Designing a minibinder against Penaeus prolyl 4-hydroxylase subunit alpha-3-like

The target is prolyl 4-hydroxylase subunit alpha-3-like from Penaeus, possibly a single domain of it: MEVLSLDPYVVTLEEVVTPSEAADLVLASAGYLTRSSTVRANGSSAEDFKRTSSTAWMLDKDIPILPVLTKRIEQAVGVNAQLFDGAEIYQILNYGVGGHYTVHHDAFVYPRMATFLIYLTTVPQGGRTVFPWVGAGVQPKRGSALLWFNMDRAGKPDSRLQHGACPVLLGDKWVINKWLYYTGQQKTLPCIPGNPGATVSQPLY

The starting binder, a 74-residue minibinder, is: MKFIDISDDKEEIIEDARELAKEYGADLFIIDDNEDNSLWVYMKFKDFEINIFLEDGEPRVFVFDEDNLIFYKS

Predicted structure:
């Protein structure tokens, strides 16, 4: 584990999946990719490039490694990561050459407490994940993960966690995302004050 | 170097990036988002990459050398 920032919390983890497991995730999801539809209409300059990526949405039952990976994430973060209870469905993303994602925040629309992002491939050139407000960046390395908390203790998005994906210049970029919610953490984080939606337990944060 | 003296003018940032990329043969990507009033300029040189973000009239510059951040200005 390497700490890129303590406040806001941004860390990397190594060897979250094996090379074999990463390959299995890529192969199993490739037939389910659909084009992401977020092409911007205002491509005003000749060098103005739109985001391009493809997405597959995967339930734990869809790929044999996913139930195991969910348990690894629960142990690594100390939270509930079960679908509809403490997390969203897995998103697997592919970025081809020229693929990028403009600066955005994962929790402005959805109450995503944390993002757990795993790189399934090593990208030789380009494809860096960057956090402009933190001054941090991570080059994709197969099996490594990036974890950050999108929300503060009051459950508000922390705008410092805005991030983007630099264009892929060489190779192929695959990632798998798991988004974690506060609202499903009553049994895992019962003593943390400020969790909106906690009932019998202490609010989560 | 031009990135040391970073402008807060979108048109100037774009033109300086085009000139620099052309002079050194860098890969250049420009993302100009009028809805968010933001600009992202990405340049990849042989040994390093430069990111310039202009958001809310405030430029931010990152330079990476492989895995390392070697310059950051906000």
């Amino acid at each position: 584990m390497e700490v890129l920032s303590l406040d806001p919390y941004v860390v990397t983890l190594e060897e979250v999946v094996t090379p074999s497991e990463a390959a299995d995730l890529v192969l199993a999801s490739a037939g389910y990719l659909t084009r992401s539809s977020t092409v911007r209409a205002n491509g005003s300059s000749a060098e103005d490039f739109k985001r391009t990526s493809s997405t597959a949405w995967m339930l734990d039952k869809d790929i044999p490694i996913l139930p195991v990976l969910t348990k690894r994430i629960e142990q690594a973060v100390g939270v509930n990561a079960q679908l509809f209870d403490g997390a969203e469905i897995y998103q697997i993303l592919n970025y081809g050459v020229g693929g990028h994602y403009t600066v955005h925040h994962d929790a402005f629309v959805y109450p995503r407490m944390a993002t757990f992002l795993i790189y399934l491939t090593t990208v030789p050139q380009g494809g860096r994940t960057v956090f402009p407000w933190v001054g941090a960046g991570v080059q994709p390395k197969r099996g490594s993960a990036l974890l950050w908390f999108n929300m503060d203790r009051a459950g508000k998005p922390d705008s410092r966690l805005q991030h983007g994906a630099c264009p892929v210049l060489l190779g192929d970029k695959w990632v798998i995302n798991k988004w974690l919610y506060y609202t499903g953490q009553q049994k895992t984080l019962p003593c943390i004050p400020g969790n909106p939606g906690a009932t019998v337990s202490q609010p989560l944060y | 170097m031009k990135f040391i003296d970073i402008s807060d003018d979108k048109e100037e940032i774009i033109e300086d990036a085009r000139e620099l990329a052309k002079e050194y043969g860098a890969d250049l990507f420009i993302i100009d988002d009028n809805e968010d009033n933001s600009l992202w300029v990405y340049m990849k040189f042989k040994d390093f990459e430069i990111n310039i973000f202009l958001e809310d009239g405030e430029p931010r510059v990152f330079v990476f050398d492989e895995d390392n951040l070697i310059f950051y200005k906000s």

All structures and binding outcomes here are computed, and none has been tested by experiment.

1. With F53H, predicted binding falls steeply relative to the template, the best design so far and at this point the starting binder. The binder's Phe53, on strand 3, packs against target Val103, Val130 and Pro132, whereas the mutant has no reliable docked position. Histidine keeps a flat ring but is smaller and more polar, which presumably suits this hydrophobic patch poorly.

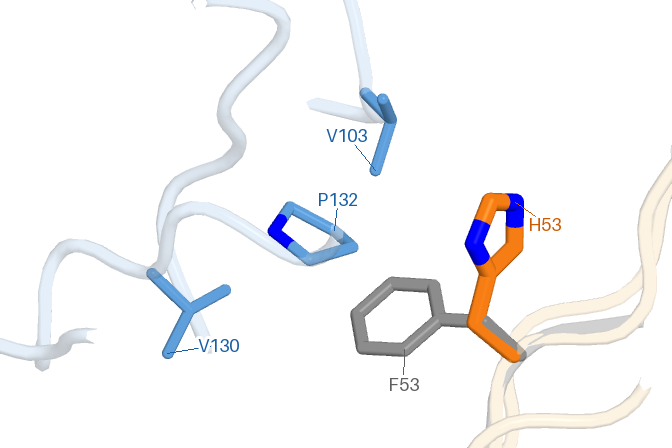
F53H laid onto the template's pose near target Val103, Val130 and Pro132, with the old side chain gray, the new one orange and target residues blue. Only one of the repeated predictions is pictured each time, with dashes for its possible hydrogen bonds; the description keeps to bonds found in a majority of the models.

2. The D33G/D36A/E66R/D67I mutant is expected to be a weaker binder than the template, and its placement is uncertain. Binder Asp33 only grazes the target and Asp36 has no consistent partner, but loop residue Glu66 makes a backbone hydrogen bond to target Arg128, and Asp67 pairs with target Lys141. Removing acids beside these basic residues may hurt, though no single substitution can be blamed.

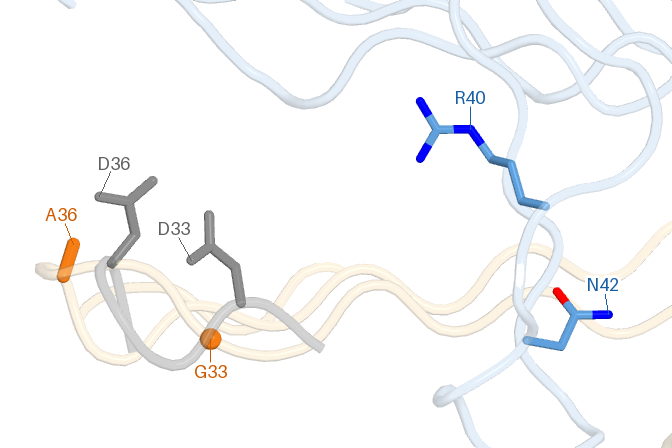
D33G and D36A, shown with target Arg40 and Asn42.

3. Modelled with the target, F64W appears to bind much more weakly. The binder's Phe64, on strand 4, lies against target Arg128, Val130 and Gly137, and with tryptophan there the model cannot settle on a complex. Both side chains are aromatic, so the likely trouble is fitting the larger indole.

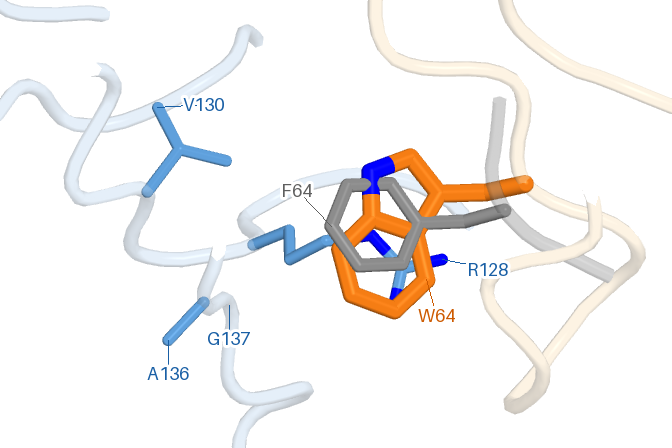
F64W beside target Arg128, Val130, Ala136 and Gly137.

4. R18V/F29R/F62R/Y72S sends predicted binding sharply down and leaves no dependable pose. In the template, binder Arg18 forms a salt bridge from the helix to target Glu47, Phe29 rests on target Phe49 and Pro167, and Phe62 and Tyr72 cover the target's Pro132 to Gly135 loop. Trading so much aromatic surface for polar groups is a plausible cause.

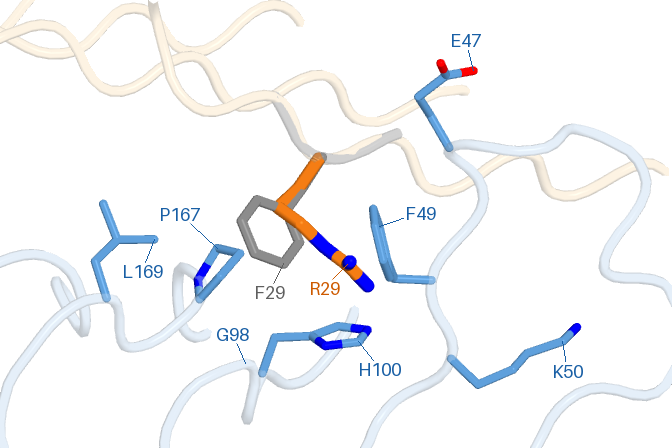
F29R laid onto the template's pose, with target residues including Phe49, Pro167 and Leu169.

5. Against the template, F29H/Y42F/E49D/F62Y is predicted to be the weaker binder. It docks differently: binder His29 meets target Leu169 instead of Phe49 and Pro167, and Tyr62 meets target Val130 instead of Phe131, Pro132 and Gly135. Binder Phe42 exchanges target Cys166 for Gly126, while Asp49 keeps the salt bridge to target Arg128. With the whole binder repositioned, the individual effects cannot be separated.

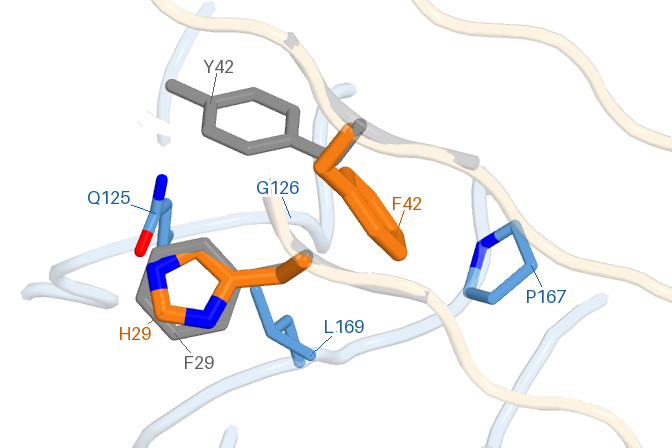
Y42F and F29H, with the old binder laid onto the new pose, near target Gln125, Gly126, Pro167 and Leu169.

6. The I30T/Y72F mutant looks far weaker in the model and is not convincingly docked. Binder Ile30 hardly reaches the target, whereas Tyr72, on strand 5, hydrogen-bonds to the backbone of target Pro132. Phenylalanine lacks the hydroxyl that probably makes this bond, although a polar threonine in strand 1 could also disturb the binder's fold.

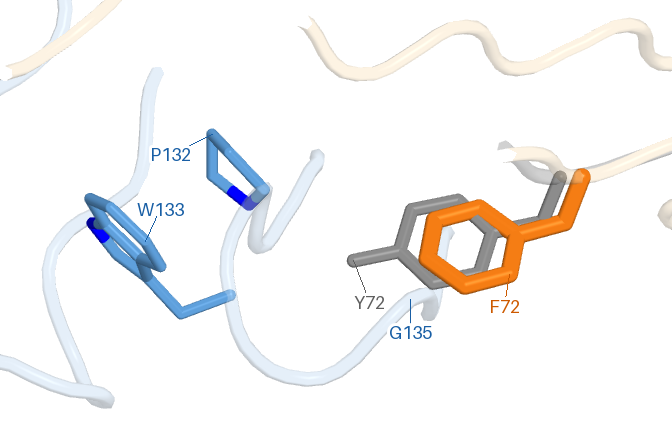
Y72F next to target Pro132, Trp133 and Gly135.

7. F53Q lowers computed binding by a wide margin, again without a credible complex. Glutamine offers a flexible, polar amide where the binder's phenyl ring covered target Val103, Val130 and Pro132. Together with F53H, this suggests that the patch needs a substantial nonpolar side chain.

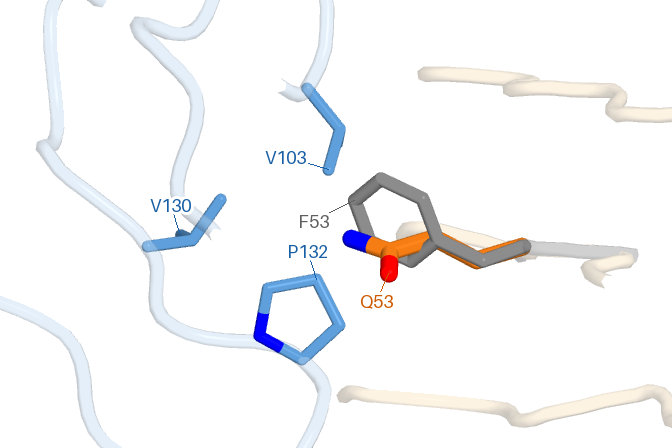
F53Q laid onto the template's pose, facing target Val103, Val130 and Pro132.

8. I31S/W40Y/Y42W/R60V is expected to be a much poorer binder than the template, and its position is unresolved. On strand 2, binder Trp40 and Tyr42 cover the target from Ala165 to Leu169, so swapping a smaller ring into one and a larger into the other may spoil the fit. The mutant also shortens Ile31, which lay on target His100 and Thr102, and Arg60, which lay on target Pro132 and Trp133.

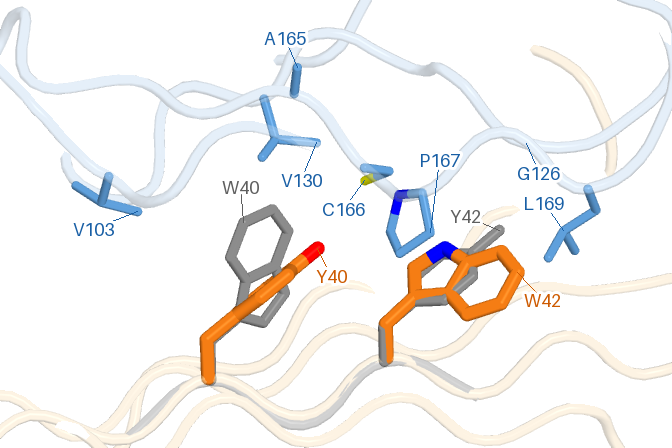
W40Y and Y42W laid onto the template's pose, with target residues including Val103, Val130, Cys166 and Leu169.

9. In the modelled complex, N34L/S38Q/K44F/D67E appears to bind more strongly, and it becomes the template. On strand 2, binder Gln38 hydrogen-bonds to the backbone of target Val103, where serine had no steady contact. Phe44 keeps the lysine's contact with target Leu169, a natural partner for a nonpolar ring, and adds target Gln125. Binder Leu34 has no regular partner and Glu67 gives up the bridge to target Lys141, but binder Glu35 now pairs with target Arg40 and Lys50. The gain belongs to the set as a whole.

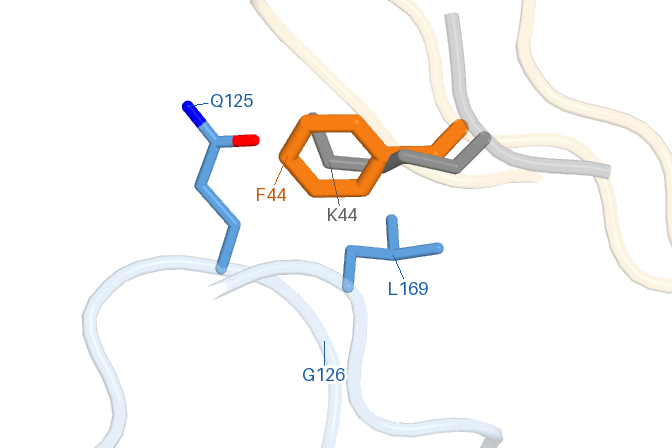
K44F alongside target Gln125, Gly126 and Leu169.

10. After F29L/D33E, predicted binding drops a long way, and no trustworthy pose remains. In this template, binder Phe29 packs against target Pro167 and Leu169, while Asp33 touches target Phe49 and forms a salt bridge with Lys50. The substitutions preserve hydrophobicity and charge, so shape and reach may matter on strand 1, at either position or both.

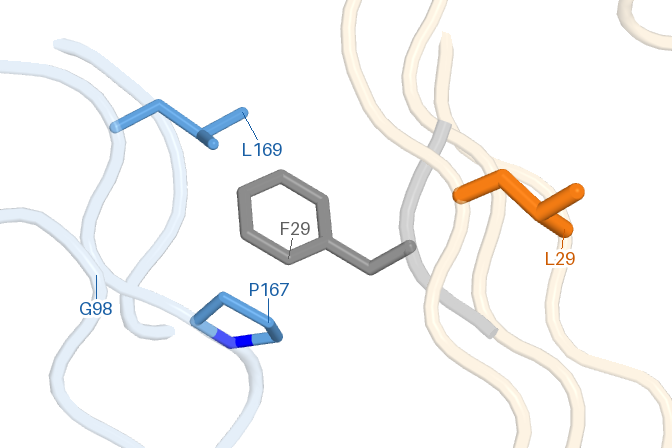
F29L near target Gly98, Pro167 and Leu169.

11. Compared with the template, F62L is predicted to be the stronger binder, and it is carried forward. The binder's Phe62, on strand 4, touched target Val130 and Pro132; leucine keeps Pro132 and lies against Gly135 instead of Val130. Binder Phe53 loses its contact with target Trp133. The improvement belongs to this substitution alone, perhaps because a compact aliphatic group fits the target loop more easily than a ring.

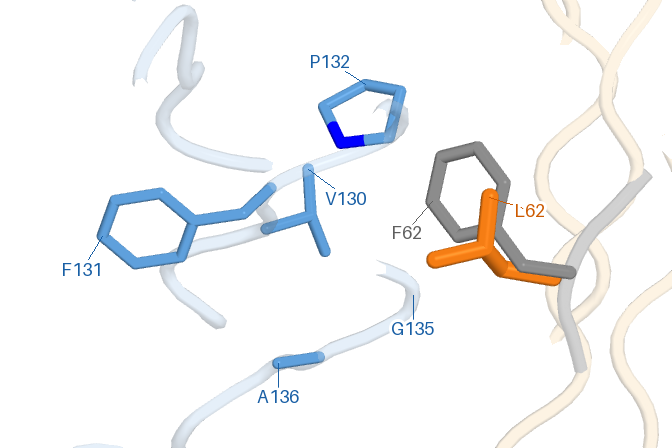
F62L among target Val130, Phe131, Pro132, Gly135 and Ala136.

12. The Q38N/W40I/R60I/L62W mutant seems weaker in the model. The shorter binder Asn38 loses the hydrogen bond to target Val103, and Ile60 loses target Trp133. As the binder shifts, Ile40 ends up at target Gly98 and Pro167, and Trp62 moves onto target Val103, Val130 and Cys166, part of the surface Trp40 used to cover. That patch may attract a large ring, even at the cost of the original alignment.

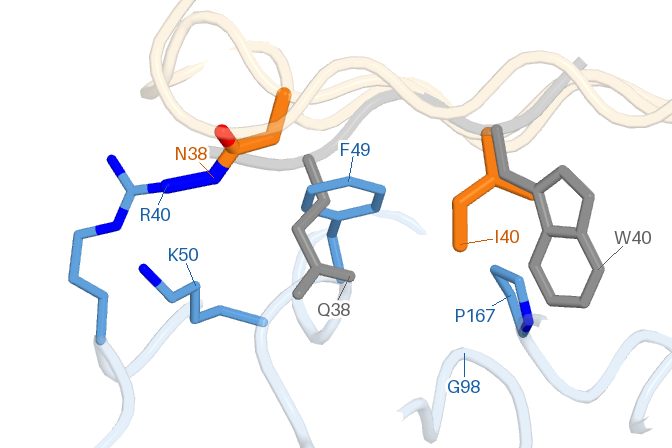
W40I and Q38N, with the old binder laid onto the new pose, near target Arg40, Phe49, Lys50, Gly98 and Pro167.

13. D33E/E35P moves predicted binding down. Binder Asp33 paired with target Lys50, and Glu35, in the following loop, with target Arg40 and Lys50; neither replacement holds a steady contact. Proline removes a charge and constrains the loop, while the longer glutamate may be poorly placed. Strand 1 also sits differently, with binder Leu28 and Ile30 replacing Phe29 at target Pro167 and Leu169.

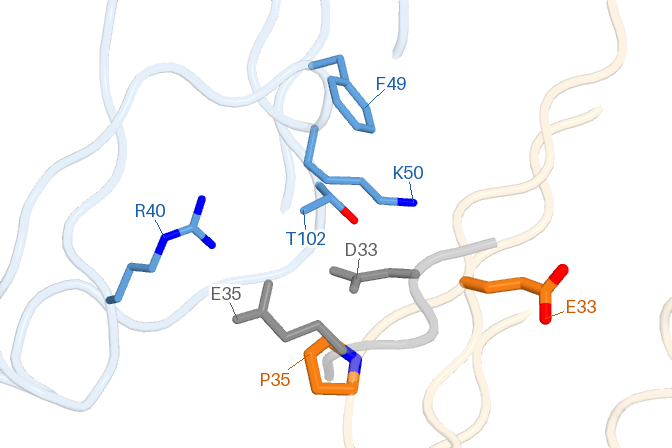
D33E and E35P, shown with target Arg40, Phe49, Lys50 and Thr102.

14. I14K/E55D is predicted to bind less well than the template. Binder Glu55, on strand 3, hydrogen-bonds to target Trp133, whereas the shorter aspartate only packs against it. Helix position 14 has no steady target contact either way, though a lysine there could unsettle the binder's core. Strand 1 rearranges as in the previous mutant, which the local contacts do not explain.

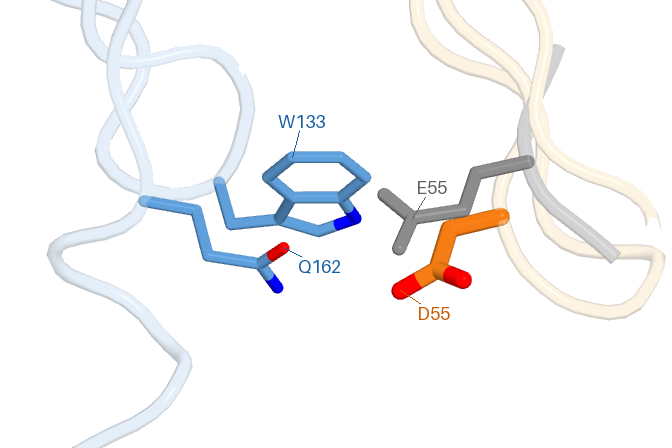
E55D beside target Trp133 and Gln162.

15. Modelled on the target, Y42F/E66G appears to be a stronger binder and takes over as the template. Binder Phe42 stays on target Cys166 and Pro167, apparently needing no hydroxyl there, and leaves target Leu169, which binder Asp27 now touches. Gly66 keeps the hydrogen bond to target Arg128, since it comes from the backbone, and binder Phe53 regains target Trp133. Neither substitution is isolated, and Y42F was also in the fifth mutant, so its own contribution is uncertain.

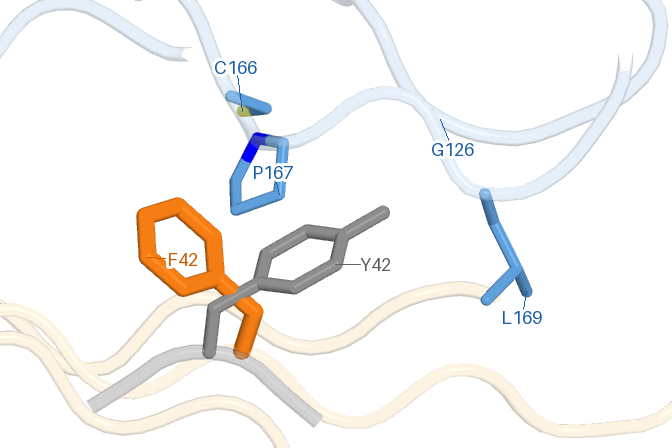
Y42F near target Gly126, Cys166, Pro167 and Leu169.

16. With D27K/N51V, computed binding declines. Binder Lys27 touches target Leu169 just as the aspartate did, and Val51, on strand 3, packs against target Val130, which asparagine only brushed. However, binder Trp40 loses target Ala165 and Cys166, and Glu35 loses its bridge to target Arg40. The added hydrophobic contact seems not to make up for these losses.

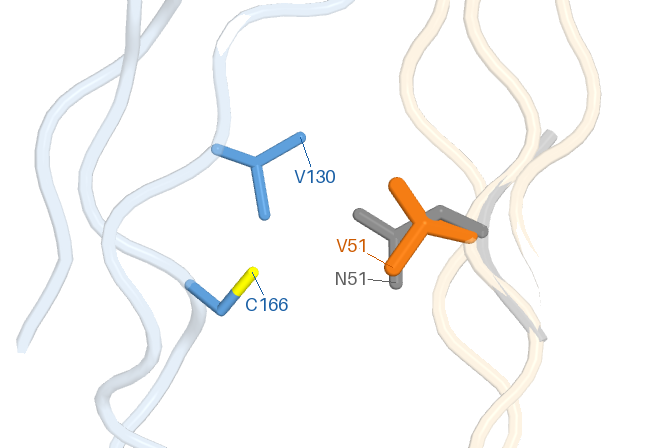
N51V with target Val130 and Cys166.

17. D33V/E55D/L62Y/F64R is expected to be far weaker than the template, and the model cannot place it with confidence. Binder Val33 cannot pair with target Lys50, Asp55 has less reach toward target Trp133, and Tyr62 restores a ring where leucine was favored. Arg64 replaces the binder ring that lay on target Arg128 and Val130, and could repel that arginine. Any of these may contribute.

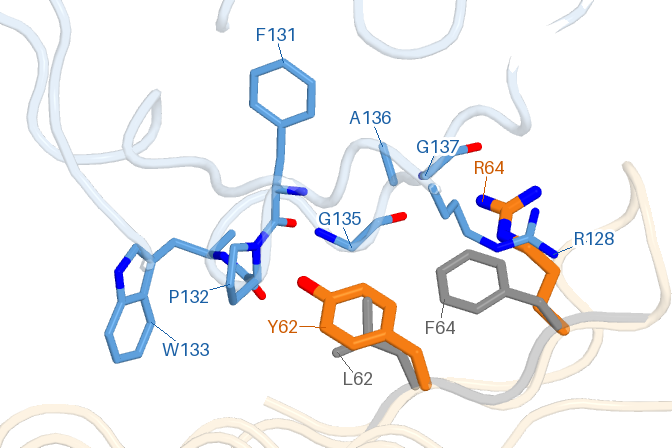
F64R and L62Y laid onto the template's pose, with target residues including Arg128, Pro132, Gly135 and Gly137.

The best design is the fifteenth mutant, which carries N34L/S38Q/Y42F/K44F/F62L/E66G/D67E. It has a confidently modelled interface and is predicted to bind far better than the starting binder.

Its sequence is: MKFIDISDDKEEIIEDARELAKEYGADLFIIDDLEDNQLWVFMFFKDFEINIFLEDGEPRVLVFDGENLIFYKS

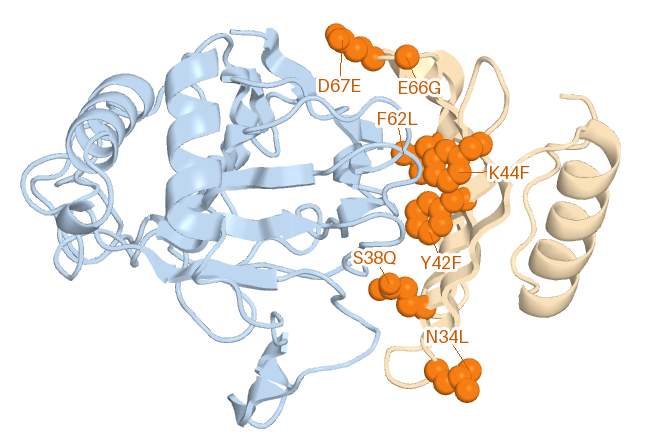
The final complex, with the target pale blue, the binder pale orange and the side chains that differ from the start as orange spheres.

For this target, the predictions favor a binder sheet with closely fitted nonpolar side chains. Single substitutions give the clearest evidence: phenylalanine at binder position 53 for target Val103 and Pro132, phenylalanine at 64 for target Arg128, Val130 and Gly137, and leucine at 62 for target Pro132 and Gly135. Combined mutants and modelled contacts also support binder Trp40 across target Val103, Val130, Ala165 and Cys166, and Phe29, Phe42 and Phe44 along the target surface around Pro167 and Leu169.

Around this core, the models favor polar groups with the right reach. Binder Gln38 and Tyr72 hydrogen-bond to the target backbone at Val103 and at Pro132 and Trp133, respectively. Binder Asp33, Glu35 and Asp36 meet target Lys50, with Glu35 also reaching Arg40, and binder Glu49 pairs with target Arg128. Position 66 contributes through its backbone, so glycine serves.

The predictions argue against polar residues at binder position 53 and a larger ring at 64. Less firmly, they argue against bulky aromatics at 62, replacing Phe29, Trp40 or Tyr72, and altering the acids at 33 and 35. Even substitutions that preserve charge or hydrophobicity call for caution, since size and shape appear to matter throughout this interface.